# Nanobody binding to a coiled coil domain-containing protein from Gammaproteobacteria

Target sequence: MSKSRDQMVAAIKAQLDETNEMLDDLEKKASKASSDAQAKYEEQIAKLQKQSEEVQTKLTEMAKAGEESWRELLAEAEKMRDAFIHSINYFRSQL

Starting nanobody, numbered sequentially along the chain: QVQLVESGGGLVQPGGSLRLSCAASGIDISLNTVGWYRQAPGKQRELVARSLRYNYTDYADSVKGRFTISRDNDKSTVYLQMNSLKPEDTAVYYCNIRRRHLENPGEPDSWGQGTQVTVSS

All structures and binding outcomes here are computational predictions, and none has been measured.

## CDR1, CDR2 and the target's Gln49 and Glu53

The first mutant, with L52I, R53S and R99K, ranks better than the starting design. Binder Ile52 keeps leucine's packing against target Gln49 and also reaches Glu53. Ser53 trades arginine's salt bridges to target Asp24 and Glu27 for a hydrogen bond to Glu27, while Lys99 preserves the backbone hydrogen bond to target Gln56. The extra packing may help, though no single change can be credited. All three carry forward into the current lead.

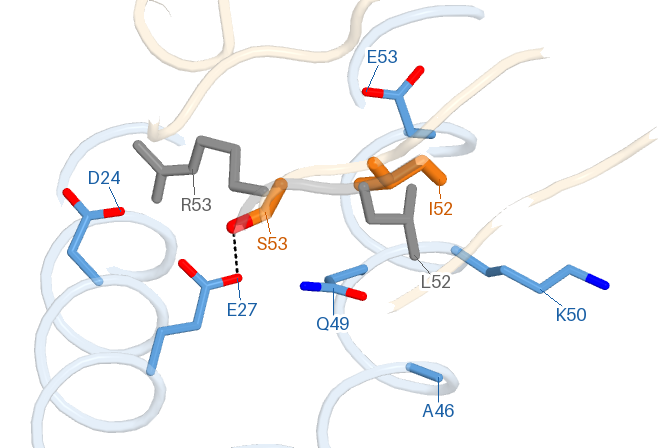
R53S and L52I near target Asp24, Glu27, Gln49 and Glu53, with old side chains gray, new ones orange and target residues blue. Only one of the repeated predictions is pictured each time, with dashes for its possible hydrogen bonds; a bond that most other predictions lack is treated as absent in the text.

With T33D, R50K and Y54P, the design ranks far lower, and no reliable binding pose emerges. Binder Thr33 hydrogen-bonds to target Glu53 in the lead, so an aspartate there would put two negative charges together. Proline would also remove Tyr54's packing on target Glu27 and constrain the loop. The shortening of Arg50, which only grazes that same Glu53, is harder to judge.

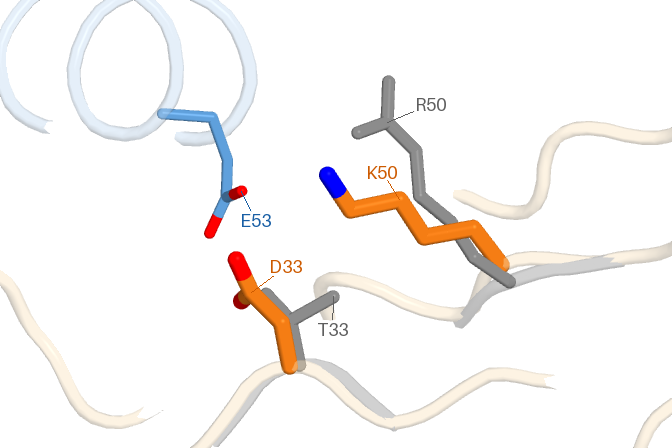
T33D and R50K beside target Glu53, laid onto the lead's pose.

L31I, I52R and L102M leave the ranking about level, so the lead stands. Binder Arg52 adds a salt bridge to target Glu53, but Arg98 loses its own, and Ile31 gives up leucine's contact with target Asp24. Met102 reproduces the backbone hydrogen bond to target Lys13 and the packing on Gln56. Gains and losses appear to cancel.

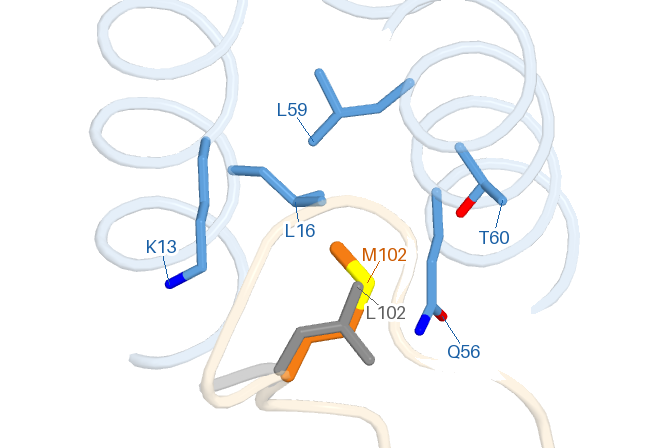
L102M among target Lys13, Leu16, Gln56 and Leu59.

## CDR3 and its neighbors along the target helices

The mutant carrying R100Q and P105E ranks far worse and cannot be placed with confidence. In the lead, binder Arg100 packs on target Asn20 and Leu23 and forms salt bridges with Asp24 and Glu27, which neutral glutamine cannot do. Pro105 lies against target Val9, Lys13 and Leu59, a largely nonpolar patch that probably suits glutamate poorly.

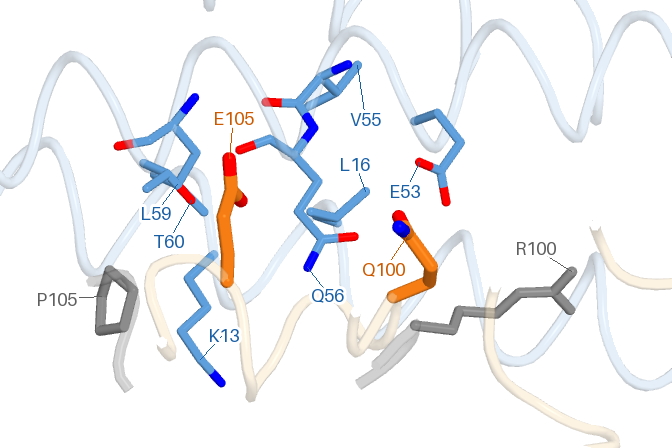
R100Q and P105E laid onto the lead's pose, with target Lys13, Glu53, Gln56 and Leu59.

Pairing I52G with P108Y also ranks far lower. Binder Tyr108 finds target Gln56, where proline had no steady contact, but Gly52 hardly reaches Gln49 and leaves Glu53 altogether. Binder Thr33's packing and Arg98's salt bridge on that glutamate go too. The new contact seemingly cannot make up for a thinner center.

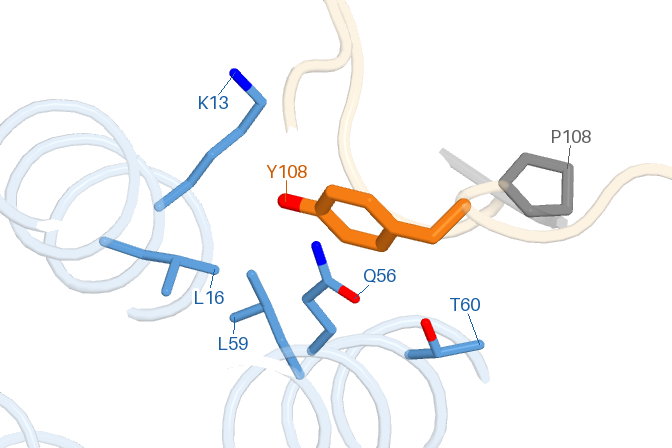
P108Y near target Gln56, Leu59 and Thr60, with the old binder laid onto the new pose.

Y56N, R98K and H101Y together rank higher, and this mutant becomes the current lead. Binder Tyr101 retains histidine's contacts with target Asn20, Glu21 and Asp24, extends to Asp17, and adds hydrogen bonds to the backbone of Asn20 and Glu21. Asn56 exchanges packing on target Ala46 and Lys50 for a hydrogen bond to Gln49. Lys98 loses arginine's bonds to target Glu53 and Thr57. The larger, hydroxyl-bearing ring at 101 is the likeliest source of the gain, although it is not tested alone.

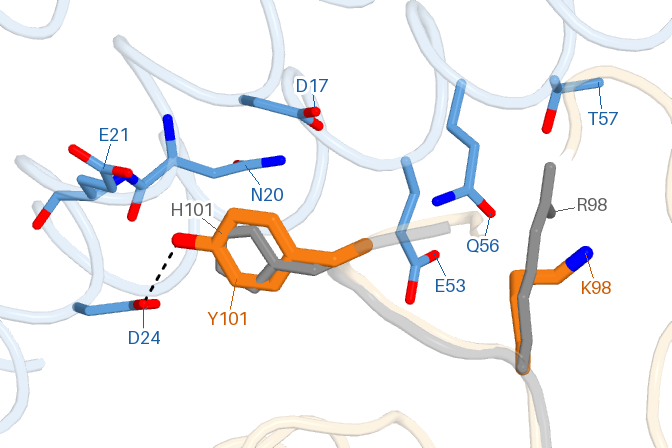
H101Y and R98K with target Asp17, Asn20, Glu21, Asp24, Glu53 and Thr57.

Y54H, K99Y and Y101N produce a far worse ranking, with no dependable pose. Asparagine is probably too short to span target Asp17 to Asp24 as binder Tyr101 does, and histidine offers less surface than Tyr54 to target Glu27, Ala30 and Ser31. Lys99 bonds through its backbone, so the contacts say little about tyrosine there.

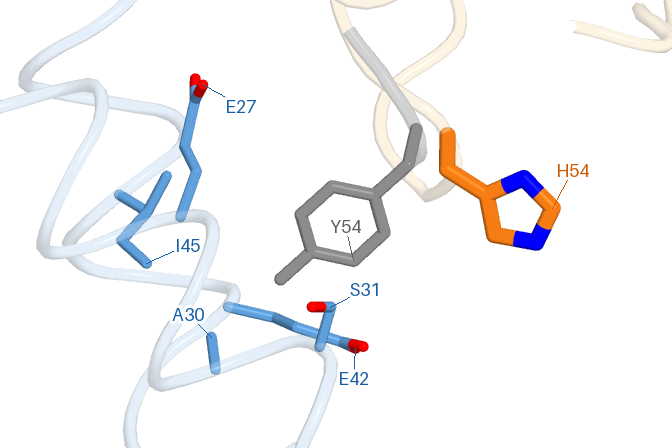
Y54H laid onto the lead's pose near target Glu27, Ala30 and Ser31.

A mutant with R100T and L102I ranks far below the lead, its placement uncertain. Threonine has neither the reach nor the charge of binder Arg100 for target Asp24 and Glu27. Isoleucine branches close to the backbone, which might disturb the hydrogen bond that Leu102 makes to target Lys13.

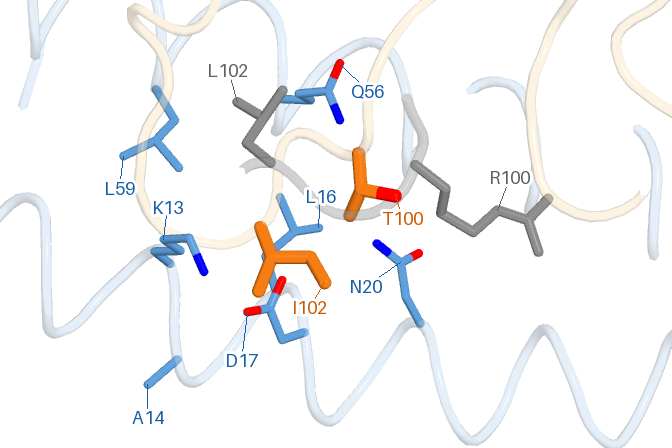
R100T and L102I laid onto the lead's pose, with target Lys13, Asp17, Asn20 and Gln56.

## CDR2 and CDR3 around the target's acidic residues

The changes N56I and K98L rank worse. Binder Ile56 packs on target Glu42 and Ile45 in place of the hydrogen bond to Gln49, and Leu98 settles against target Glu53. Meanwhile binder Thr33 loses its hydrogen bond to that glutamate, and Tyr54 leaves target Glu27. Putting a nonpolar group beside an acid while removing its polar partner may outweigh the added packing.

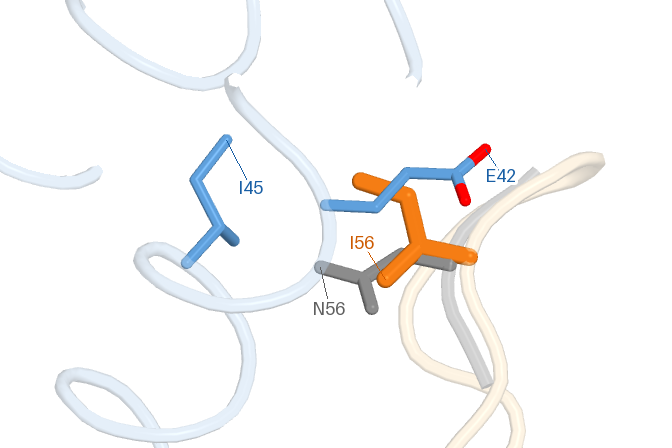
N56I beside target Glu42 and Ile45, with the old binder laid onto the new pose.

When I52V accompanies R100G, the design ranks far lower and has no convincing pose. Valine only trims the binder side chain lying on target Gln49 and Glu53. Glycine removes Arg100's packing and both its salt bridges, making it the stronger suspect.

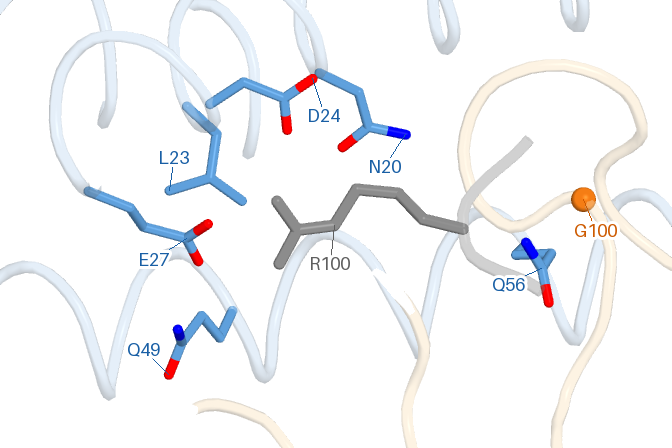
R100G laid onto the lead's pose near target Asn20, Leu23, Asp24 and Glu27.

R100H, Y101H and E103D likewise rank far worse, without a trustworthy complex. Binder Glu103 only brushes target Lys13, and earlier leads accommodate His101. That points toward position 100, where a short, mostly neutral histidine is a poor substitute for arginine between target Asp24 and Glu27.

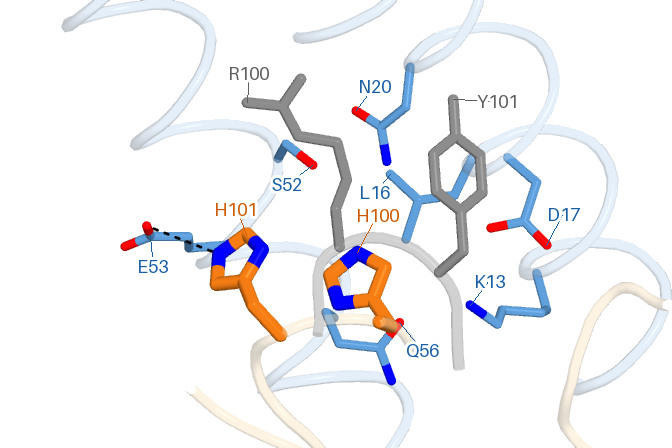
R100H and Y101H with target Asp17, Asn20, Glu53 and Gln56.

The combination of I52K, Y101D and P105G ranks far lower, and the model cannot settle on a pose. Binder Asp101 would face target Asp17, Glu21 and Asp24, inviting repulsion. Glycine removes the proline ring from target Val9 and Lys13 and may loosen the loop. Lys52 is harder to blame, since an earlier mutant tolerates arginine there.

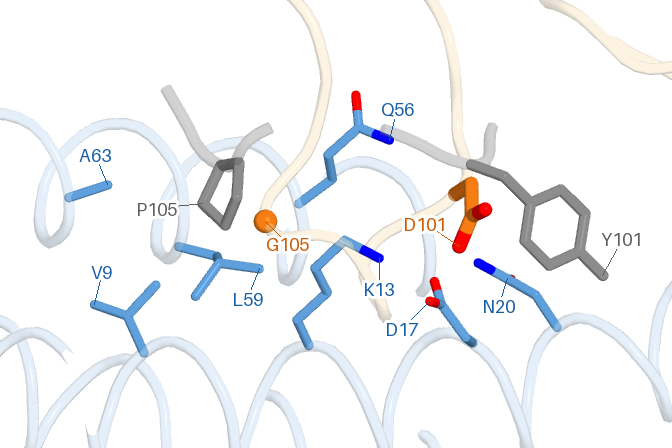
Y101D and P105G laid onto the lead's pose, with target Val9, Lys13, Asp17 and Asn20.

With R50K, N55D and P105S, the ranking is again far worse and the pose unresolved. Lysine may not reproduce binder Arg50's salt bridge to target Glu53, and Asp55 would bring negative charge near target Glu42. Serine lacks Pro105's rigidity and its nonpolar surface for target Val9 and Lys13. Any of these could contribute.

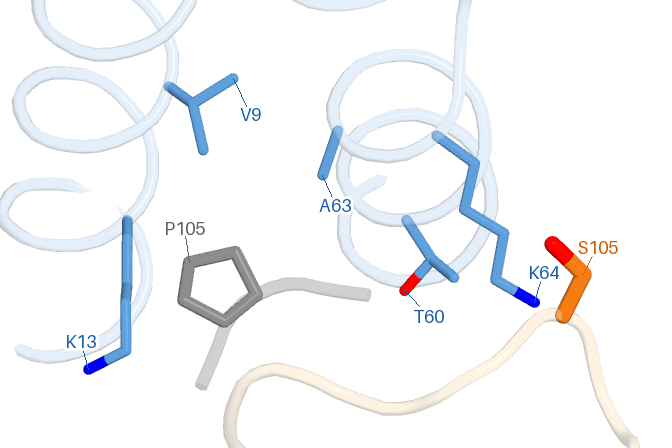
P105S laid onto the lead's pose near target Val9, Lys13 and Thr60.

S53R with N56F ranks far better and takes over as the current lead. Binder Arg53, the starting residue, restores salt bridges to target Asp24 and Glu27 where serine made one hydrogen bond. Phe56 gives up the bond to target Gln49 and packs across Ala30, Ser31, Gln38, Glu42 and Ile45. The pose shifts, and binder Thr33 moves its hydrogen bond from target Glu53 to Gln49. Charge pairing and broad aromatic packing plausibly both help, but their shares cannot be separated.

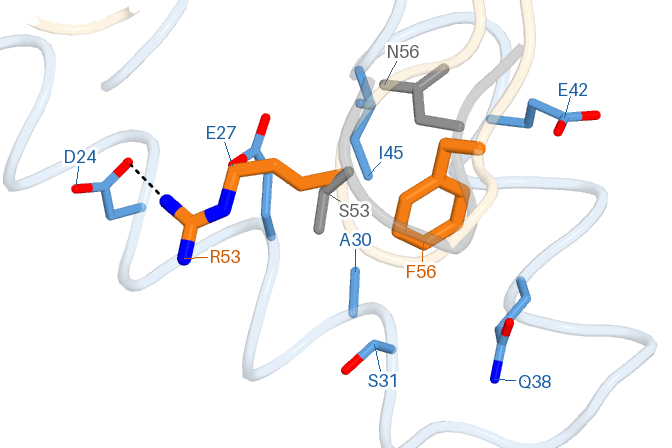
N56F and S53R with target Asp24, Glu27, Ala30, Ser31, Glu42 and Ile45, the old binder laid onto the new pose.

## The CDR3 rim and the aromatic contacts

T33I, R100V and G106S rank far below this lead and yield no credible pose. Isoleucine cannot make binder Thr33's side-chain hydrogen bond to target Gln49. Valine cannot replace Arg100's bonds to target Asp24, Glu27 and Gln49, so even with Arg53 present, that arginine appears necessary. Gly106 has little contact to lose.

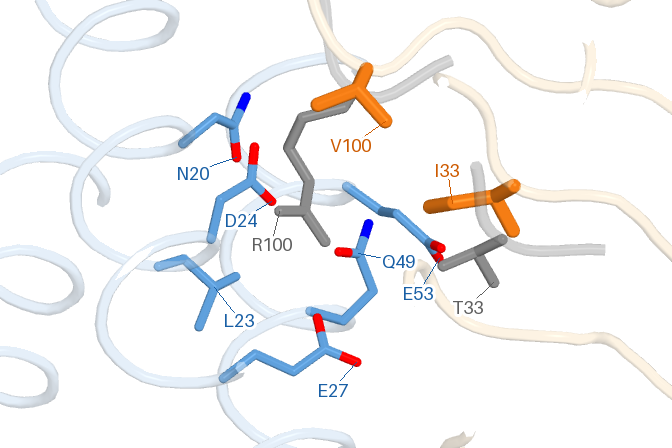
R100V and T33I with target Asp24, Glu27, Gln49 and Glu53.

A mutant bearing N55A and G106K ranks about the same, and neither change is kept. Binder Ala55, like asparagine, only skims target Glu42. Lys106 gains packing on target Ala63 and Lys64 but approaches the positively charged Arg5, which may offset the benefit.

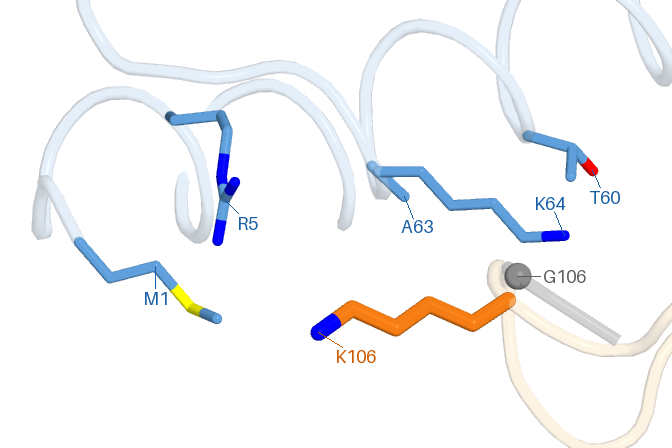
G106K near target Arg5, Thr60, Ala63 and Lys64.

Y54F, Y101W and D109S rank far worse. Binder Phe54 keeps tyrosine's packing on target Glu27, Lys28 and Ser31, and Ser109 loses only a faint contact with Gln56. Trp101, however, moves to target Leu23, Leu48 and Gln49, abandoning Asp17, Glu21 and Asp24. Binder Lys99 and Arg100 each lose a backbone hydrogen bond as well. The bulkier ring, with no hydroxyl, probably fits tyrosine's site poorly.

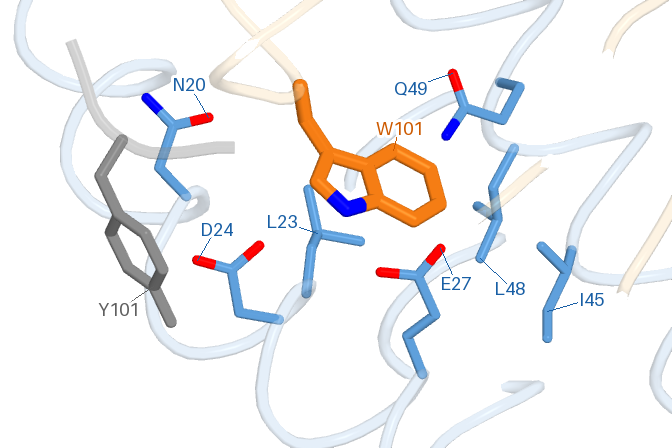
Y101W near target Asn20, Leu23, Leu48 and Gln49, with the old binder laid onto the new pose.

The set F56S, L102R and G106D ranks far lower, with no well-defined pose. Serine would vacate most of the surface that binder Phe56 covers between target Ala30 and Ile45. Arg102 would put positive charge near target Lys13. The contacts do not explain what Asp106 contributes.

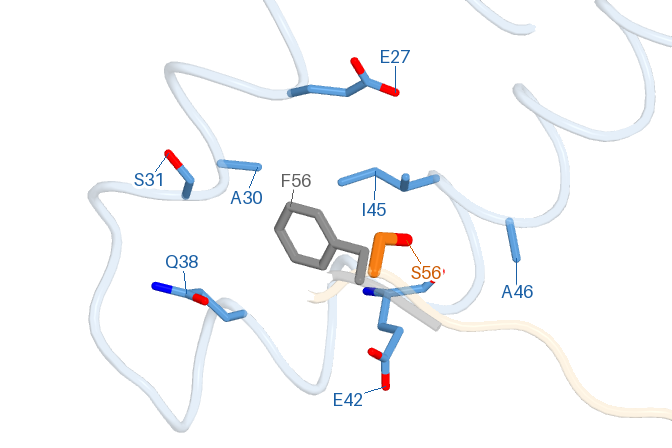
F56S laid onto the lead's pose near target Ala30, Ser31, Gln38, Glu42 and Ile45.

## What the target favors

The best design overall is the lead made by S53R and N56F. It ranks far better than the start and has a confidently predicted interface. Its net changes are L52I, Y56F, R98K, R99K and H101Y.

Final sequence: QVQLVESGGGLVQPGGSLRLSCAASGIDISLNTVGWYRQAPGKQRELVARSIRYNFTDYADSVKGRFTISRDNDKSTVYLQMNSLKPEDTAVYYCNIKKRYLENPGEPDSWGQGTQVTVSS

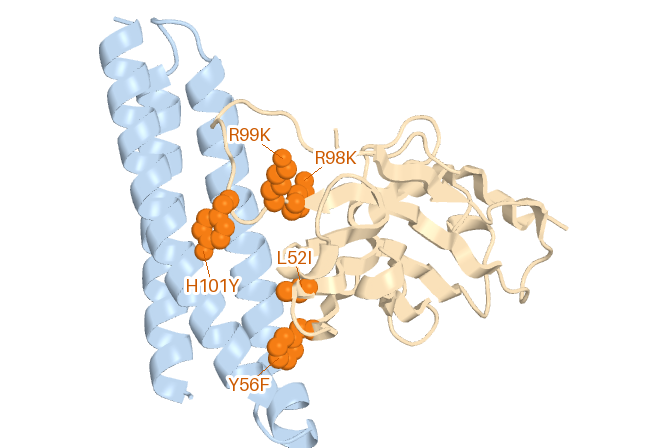
The final complex, with the target pale blue, the binder pale orange and side chains that differ from the start as orange spheres.

Because changes come in groups, each preference is an inference. The predictions favor long, positive side chains facing target Asp24 and Glu27, supplied by binder Arg100 and Arg53. Every mutant that replaces Arg100 ranks far worse, whereas serine at 53 is tolerated. They also favor binder Tyr101 along target Asp17 to Asp24, Phe56 across target Ala30 to Ile45, and an aromatic ring at 54 against target Glu27 and Ser31.

At the center, the modelled interface suits a substantial side chain such as isoleucine at binder 52 and a small hydrogen-bonding Thr33, both on target Gln49, with binder Arg50 paired to target Glu53. In CDR3, the predictions favor leucine or methionine at 102 by target Lys13 and Gln56, and Pro105 against target Val9, Lys13 and Leu59. They disfavor acidic residues facing the target's acids, tryptophan at binder 101, and small replacements at 52, 100 or 101.